The target was a short chain dehydrogenase from Bacillota.

Target sequence: MKKQGLTVVISHADSTLGQRMTRILARHGAEMILLYQKFDPALRLAEKVYACGSDCVMISLDNEPYYELCKTMDALRTDDIARQFIYIH

Starting nanobody, numbered sequentially along the chain: QVQLVESGGGLVQAGDSLTLSCAASGRTSSIYAMGWFRQHPGKEREFVASINLSNDRTYYADSVKGRFTISRDDVKNMVYLQMNSLKPEDTAVYYCAADERGFGGIRVRGYAYWGQGTQVTVSS

Here is the predicted structure of the unmutated complex.
């Protein structure tokens, strides 16, 4: 039986709303892709995602975010998990 | 199956430069990213810099941007951290890490392989 996985892409994850949504989704088992502008707030958020038992990848909005996002999604598709991707703007 | 050994740590004065090296051995063809982390006394390990080995894209923590440079040598399986304009707050144990997944971003935990660490001490 294939495992089901949910991966959520949060735009501006370092914003107040983005941080709140990230914490909620990570507590429900979502793997997170955090698009960020300010590294330190995003890093603290990523540590909270790991504390929930979820995994995450941080992608800078200032460094080719679309290309980096596509690379990350391709890497996630190579495992034995049927993944559903949700983008939150 | 991958071993990482850091070197180049030591005691320096504020304003000095220092280069850390990380030698990777074993099944290194499976590594897609390498990075540097540091642990200050009494604190959790924090991200410093990383490099994606497929496209040489680099990422830096804001606290080191402009002062530190990560680079690599594919032939020697080496990754370097050039640290310029060192400050007392850069004092930490520095760890090399490697990941087998080809993410296009940064991970701050969950790297598959870690070195033993090398101490950097910056005195005022």
């Amino acid at each position: 039986m294939k495992k089901q996985g949910l991966t959520v892409v949060i735009s501006h994850a370092d914003s107040t709303l983005g941080q709140r949504m990230t914490r909620i989704l990570a507590r429900h088992g979502a793997e997170m892709i955090l698009l960020y502008q300010k590294f330190d707030p995003a890093l603290r958020l990523a540590e909270k995602v790991y504390a929930c038992g979820s995994d995450c990848v941080m992608i800078s909005l200032d460094n080719e975010p679309y290309y980096e996002l596509c690379k990350t999604m391709d890497a996630l598709r190579t495992d034995d998990i049927a993944r559903q991707f949700i983008y939150i703007h | 199956q991958v071993q990482l050994v850091e070197s180049g740590g030591g005691l320096v004065q504020a304003g000095d430069s220092l280069t850390l090296s990380c030698a990777a051995s074993g099944r290194t063809s499976s590594i897609y990213a390498m990075g540097w982390f540091r642990q200050h006394p009494g604190k959790e390990r924090e991200f410093v810099a990383s490099i994606n080995l497929s496209n040489d894209r680099t990422y830096y923590a804001d606290s080191v941007k402009g002062r530190f440079t990560i680079s690599r040598d594919d032939v020697k399986n080496m990754v370097y951290l050039q640290m310029n304009s060192l400050k007392p707050e850069d004092t930490a144990v520095y760890y090399c890490a490697a990941d087998e997944r080809g993410f296009g971003g940064i991970r701050v935990r969950g790297y598959a392989y870690w070195g033993q660490g090398t101490q950097v001490t910056v005195s005022s």

Every structure and change in binding described here was computed, and none was measured.

## Mutant 1: S54D and R107G

S54D with R107G came out far behind the starting design, the initial reference, in the prediction. In the binder's CDR3, Arg107 had formed a salt bridge with target Asp55 and rested against Val57, while Ser54 in CDR2 only grazed target Lys71. The mutant could not be placed reliably. Glycine can supply neither arginine contact, a plausible cause, although the new aspartate may also have mattered.

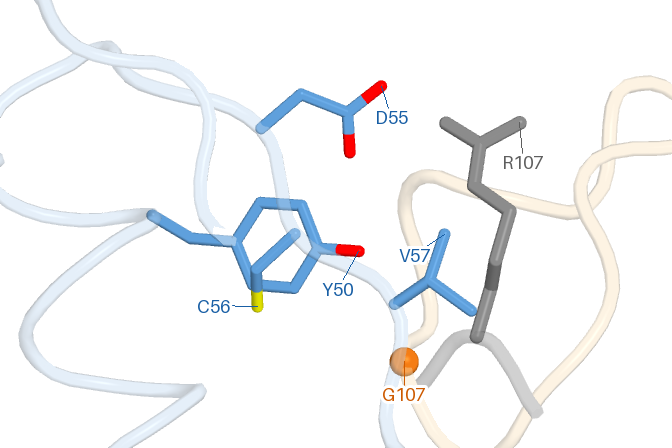
R107G overlaid on the earlier pose near target Tyr50, Asp55, Cys56 and Val57, with the old side chain gray, the new orange and target residues blue. Here and below, any dashes link polar atoms that lie close in one sampled model; the text follows the consensus of the predictions, so the two can differ.

## Mutant 2: T58N and R109N

Predicted affinity fell with T58N and R109N. Binder Arg109 in CDR3 had paired with target Glu47, and had both packed against target Tyr50 and made a backbone hydrogen bond to it. Thr58 in CDR2 had no stable partner. No dependable binding geometry emerged, leaving the responsible mutation unclear.

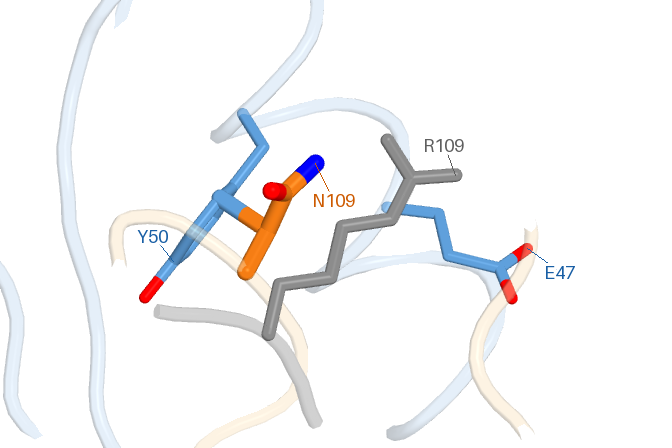
R109N beside target Glu47 and Tyr50.

## Mutant 3: G102R and R109N

G102R with R109N gave a predicted gain and became the reference. Binder Asn109 lost the salt bridge to target Glu47 but kept both kinds of contact with Tyr50, so that charge pair appeared dispensable. Arg102 in CDR3, like the glycine before it, only brushed target Lys71 and Ala75. Elsewhere, binder Tyr32 gained a hydrogen bond to target Lys71, and binder Gly105 a backbone hydrogen bond to target Glu68, suggesting better seating against that helix.

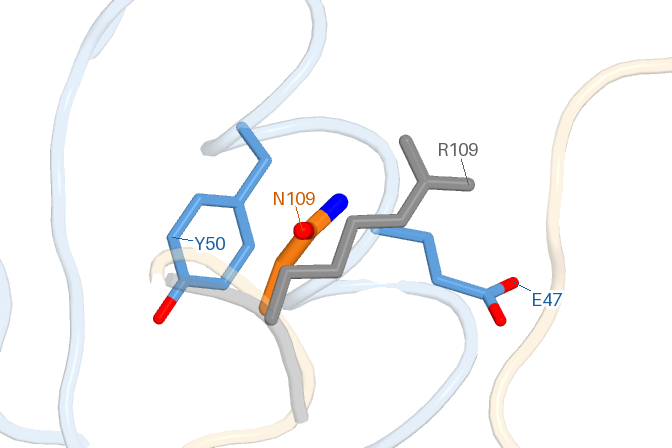
R109N with target Glu47 and Tyr50.

## Mutant 4: G105V and I106W

The modelled interface deteriorated sharply with G105V and I106W, both in CDR3. Binder Gly105 had made the backbone bond to target Glu68. Ile106 had packed on target Phe39 and Met58 and bonded to the latter backbone to backbone. The mutant's position was uncertain, perhaps because branched valine and bulky tryptophan crowded a loop lying close to the target's strand.

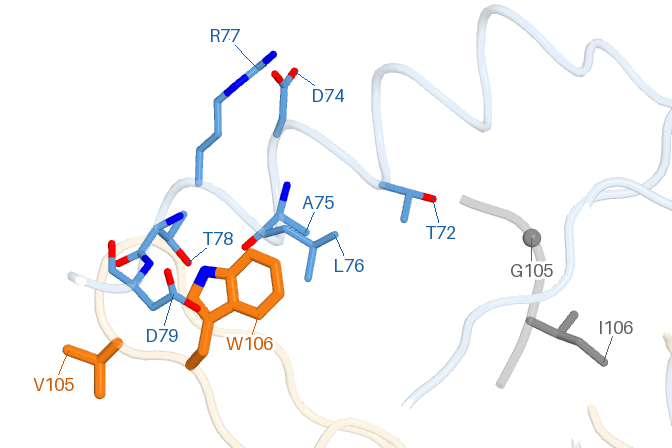
I106W and G105V overlaid on the earlier pose, with target Thr72 and Asp74 through Asp79.

## Mutant 5: Y32M and R102Y

Y32M and R102Y produced a large predicted gain, and both were carried into the new reference. Where binder Arg102 had hardly engaged, Tyr102 hydrogen-bonded to target Glu68 and Lys71 and packed against Lys71 and Ala75. Tyrosine plausibly suited this helix by combining a flat nonpolar ring with a polar tip. Met32 in CDR1 gave up the old bond to target Lys71 and found no lasting partner.

In CDR2, Asn55 gained a hydrogen bond to target Glu68, and Tyr59 bonded to and packed on target Glu64. Framework Phe47 left target Phe39 and Leu43, and framework Asp62 lost a backbone bond to target Asp40. Tyr102 was the likelier source of the gain, but neither mutation was tested alone.

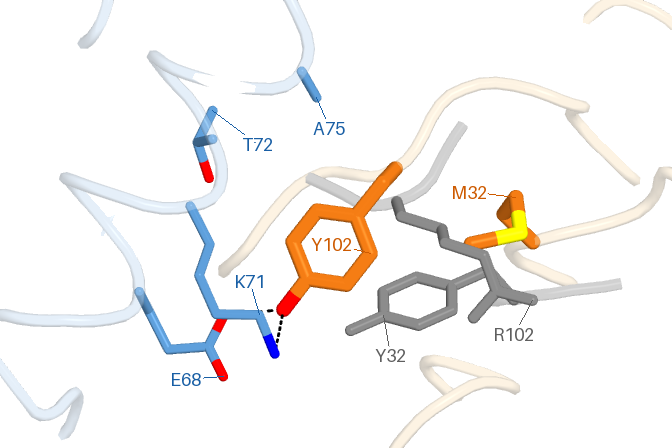
R102Y and Y32M with target Glu68, Lys71, Thr72 and Ala75.

## Mutant 6: G104N and V108A

G104N with V108A was expected to reduce affinity greatly, and no credible pose was found. In CDR3, Gly104 had made a backbone hydrogen bond to target Thr72, while Val108 lay against target Leu43, Ala46 and Tyr50. Asparagine may have crowded the backbone's approach, and alanine would cover less of that hydrophobic patch.

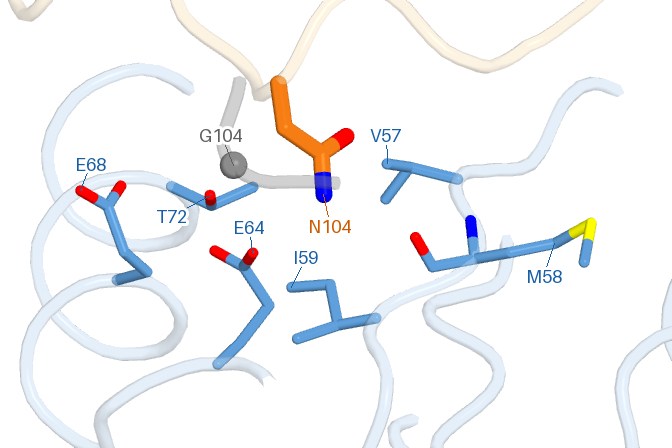
G104N overlaid on the earlier pose near target Val57, Met58, Ile59, Glu64, Glu68 and Thr72.

## Mutant 7: R57G and G105D

A large predicted loss followed R57G and G105D. Binder Arg57 in CDR2 had formed a salt bridge with target Glu64 and a hydrogen bond to the Asn63 backbone. Gly105 had lightly touched target Val57, Met58 and Glu64. The mutant had no well-defined placement, possibly because removing a positive charge and adding a negative one both disfavored this acidic region.

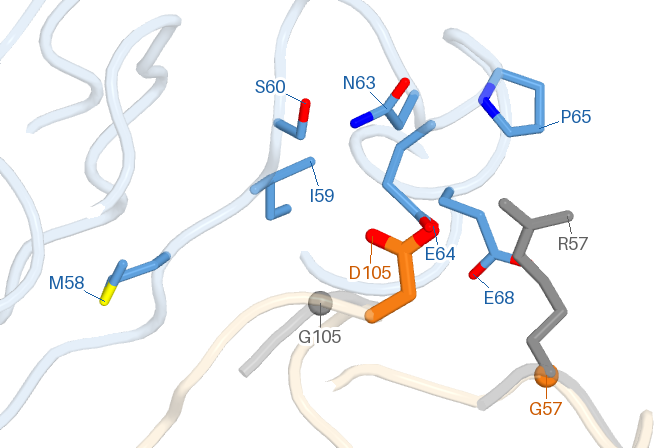
G105D and R57G overlaid on the earlier pose near target Met58, Asn63, Glu64 and Glu68.

## Mutant 8: Y59D and R101N

With Y59D and R101N, predicted affinity fell steeply. Binder Asp59 hydrogen-bonded to target Tyr36, abandoning the tyrosine's bond and packing with Glu64. In CDR3, Asn101 packed on target Val57 in place of the arginine's salt bridge to Asp55.

Binder Asn55, Arg57 and Tyr102 also lost polar links to target Glu68, Glu64 and Lys71, respectively. New packing of binder Phe47 on target Phe39 and binder Phe103 on target Leu76 apparently did not compensate.

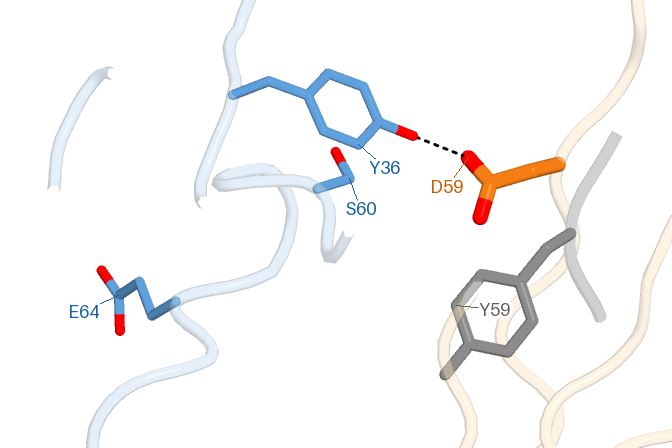
Y59D with target Tyr36, Ser60 and Glu64.

## Mutant 9: R57S and Y102W

R57S with Y102W finished far behind the reference in the prediction. Binder Ser57 kept none of the arginine's contacts, and Trp102 merely skimmed target Lys71 and Ala75, without tyrosine's hydrogen bonds. The binder shifted: its Tyr59 left target Glu64 and its Arg107 stopped packing on Val57, although its Phe103 reached Leu76. A larger ring seemed no substitute for a well-placed hydroxyl, though the loss of Arg57 confounded the comparison.

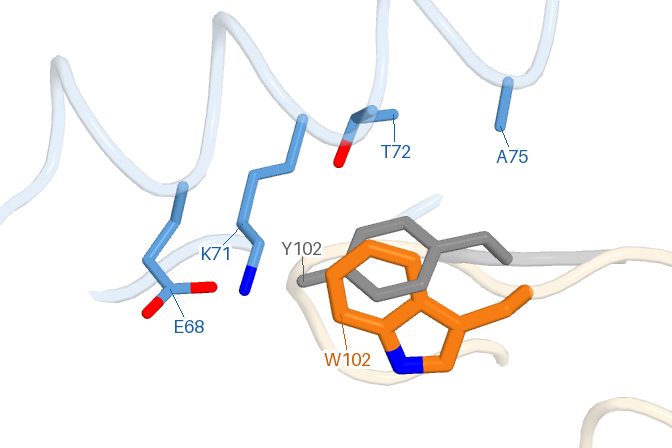
Y102W with target Glu68, Lys71, Thr72 and Ala75.

## Mutant 10: Y59S and I106L

Y59S and I106L severely worsened the modelled interface, leaving the pose unresolved. Serine was probably too short to reproduce binder Tyr59's contacts with target Glu64. Binder Ile106 now contributed through its backbone bond to target Met58, which leucine could in principle retain, so the contacts offered no clear explanation there.

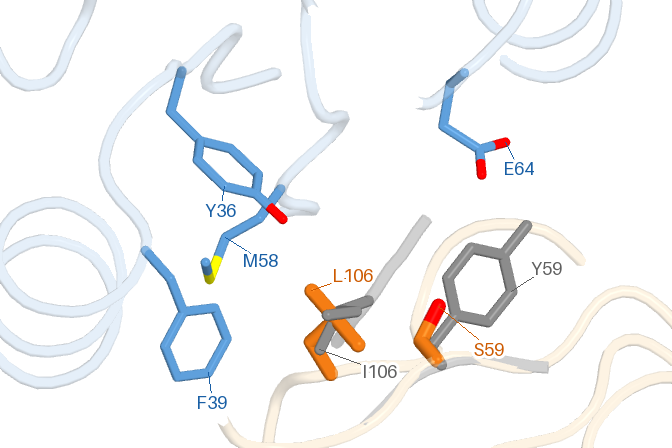
I106L and Y59S overlaid on the earlier pose near target Tyr36, Phe39, Met58 and Glu64.

## Mutant 11: G104L and G110S

Predicted affinity dropped sharply for G104L with G110S. Of these CDR3 glycines, Gly104 had bonded through its backbone to target Thr72, and Gly110 had only grazed target Tyr50. The mutant could not be positioned with confidence. Added side chains may have obstructed the approach or disfavored backbone angles that glycine adopts easily.

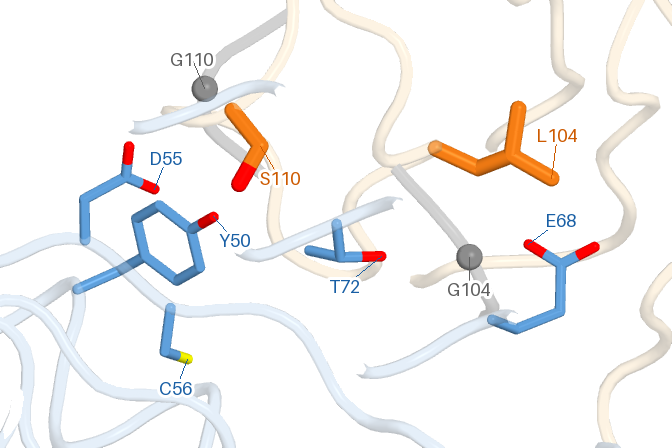
G104L and G110S overlaid on the earlier pose near target Tyr50, Asp55, Cys56, Glu68 and Thr72.

## Mutant 12: Y59L and N109F

Y59L with N109F brought a large predicted loss and no trustworthy pose. Leucine lacked the hydroxyl with which binder Tyr59 could bond to target Glu64. At binder position 109, arginine and asparagine had both fitted against target Tyr50, but a rigid phenyl ring may have fitted less well.

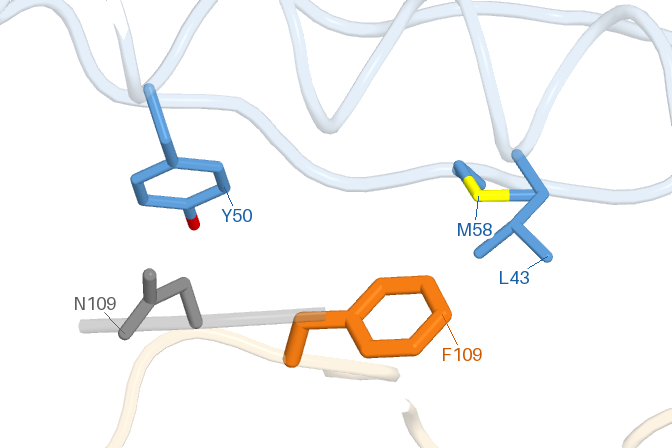
N109F overlaid on the earlier pose near target Leu43, Tyr50 and Met58.

## Mutant 13: Y102L and G104K

The combination of Y102L and G104K was expected to weaken binding greatly. Its placement remained uncertain. Leucine could not repeat binder Tyr102's hydrogen bonds to target Glu68 and Lys71, and lysine added bulk where the binder's backbone had met target Thr72. Either change could have unsettled CDR3 on that helix.

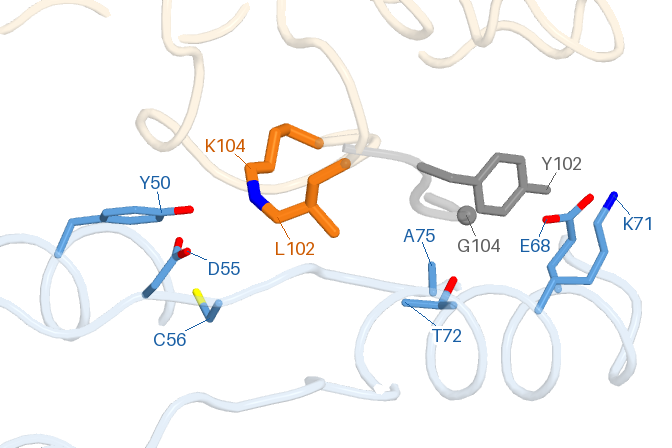
Y102L and G104K overlaid on the earlier pose near target Glu68, Lys71, Thr72 and Ala75.

## Mutant 14: R57Y and R107W

R57Y and R107W left the mutant far behind in the prediction, without a convincing pose. The binder's arginines had formed salt bridges with target Glu64 and Asp55, respectively. Aromatic residues could offer packing but no positive charge, which probably suited these acidic partners poorly.

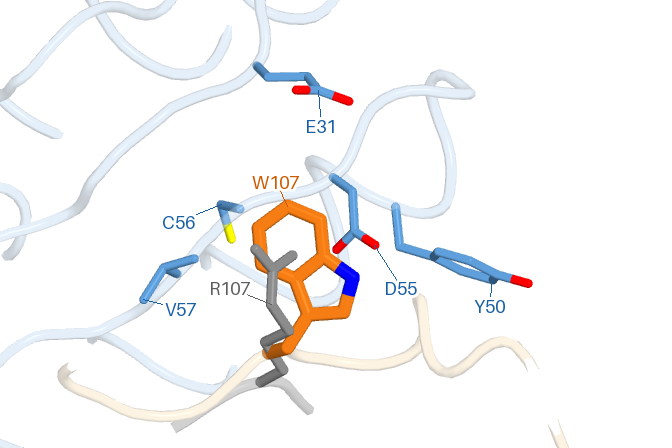
R107W with target Glu31, Tyr50, Asp55, Cys56 and Val57.

## Mutant 15: F103Y and R107K

Predicted affinity declined with F103Y and R107K. Binder Tyr103 kept the phenylalanine's packing on target Val57 and added Thr72, Ala75 and Leu76. Lys107, however, lost the Asp55 salt bridge and Val57 packing, only brushing target Tyr50 and Cys56. This suggested that arginine's reach and shape mattered as well as its charge.

CDR2 also changed partners. Its Asn55 moved from target Glu68 to Tyr67, its Arg57 packed on Tyr67, and its Tyr59 switched from Glu64 to Glu68.

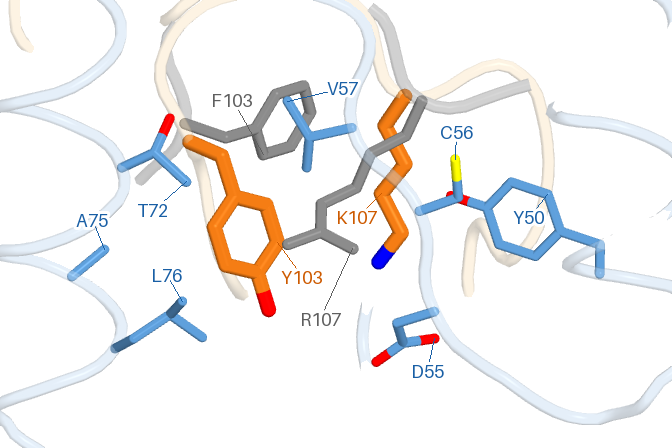
F103Y and R107K with target Tyr50, Asp55, Cys56, Val57, Thr72, Ala75 and Leu76.

## Mutant 16: F103Y and I106T

The modelled interface deteriorated greatly under F103Y and I106T, and no reliable pose emerged. Binder Phe103 had rested on target Val57, and Ile106 had paired with the target Met58 backbone. Since Tyr103 had packed there in the previous mutant, suspicion fell on the smaller, more polar threonine, though its effect was not isolated.

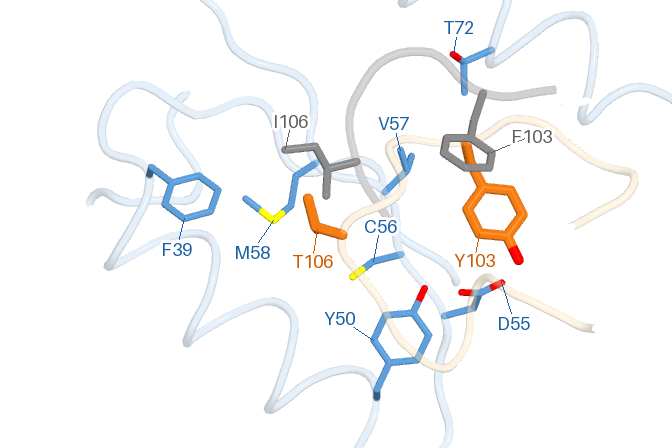
F103Y and I106T overlaid on the earlier pose near target Phe39, Val57, Met58 and Thr72.

## Mutant 17: R57M and I106T

For R57M with I106T, the predicted loss was large and the binding geometry unsettled. Methionine kept much of binder Arg57's length but not the charged tip that engaged target Asn63 and Glu64. Threonine may also have disturbed the binder's backbone pairing with target Met58.

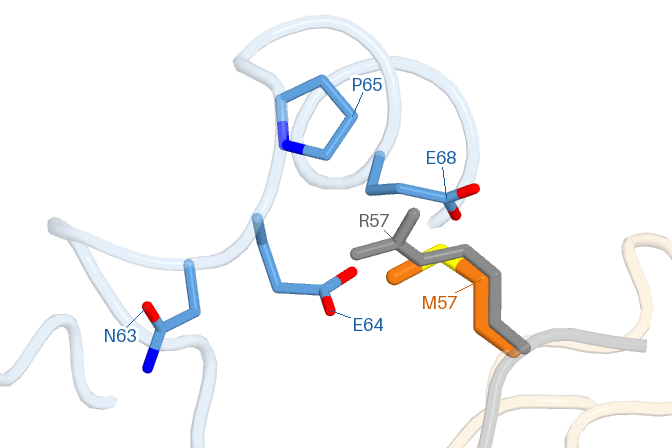
R57M overlaid on the earlier pose near target Asn63, Glu64, Pro65 and Glu68.

## Mutant 18: R57L and N109D

R57L and N109D were expected to reduce affinity substantially, and the mutant could not be placed with any certainty. Leucine could not replace binder Arg57's polar links to target Asn63 and Glu64. Aspartate resembled binder Asn109, which lay against target Tyr50, but its charge may have been repelled by nearby target Glu47.

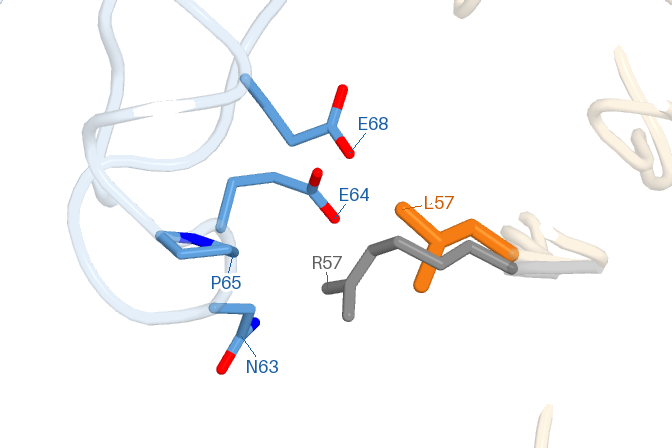
R57L overlaid on the earlier pose near target Asn63, Glu64, Pro65 and Glu68.

## What the predictions favored

Mutant 5 was the best design overall, carrying Y32M, G102Y and R109N relative to the start. Its predicted affinity was far higher, and its interface was modelled with confidence.

Final sequence: QVQLVESGGGLVQAGDSLTLSCAASGRTSSIMAMGWFRQHPGKEREFVASINLSNDRTYYADSVKGRFTISRDDVKNMVYLQMNSLKPEDTAVYYCAADERYFGGIRVNGYAYWGQGTQVTVSS

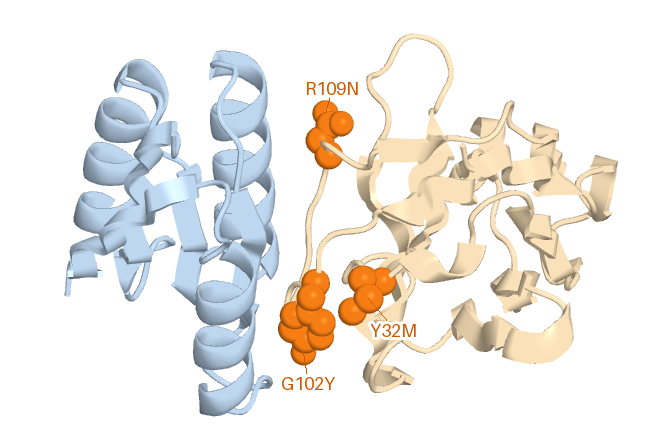
The final complex, with the target pale blue, the binder pale orange and side chains that differ from the start as orange spheres.

The predictions favored a CDR3 that combined close backbone contact with selected side chains. Tyr102 offered a ring and hydroxyl to the target helix bearing Glu68 and Lys71. Gly104 and Ile106 made backbone bonds to target Thr72 and Met58. Hydrophobic Phe103 covered target Val57, and Val108 covered target Leu43, Ala46 and Tyr50, with neutral Asn109 also against Tyr50.

The target's acidic residues favored positive charges and hydrogen-bond donors: binder Arg101 and Arg107 at Asp55, binder Arg57 and Tyr59 at Glu64, and binder Asn55 at Glu68. Framework Ala61 and Asp62 packed on target Phe39, although Asp62 remained near the like-charged target Asp40.

The predictions argued against adding side chains at binder positions 104 and 105, replacing Ile106, the contacting arginines or Tyr59 and Tyr102, and introducing negative charge near the target's acidic patches. Because every mutant carried paired mutations, these preferences remained inferences for any single position.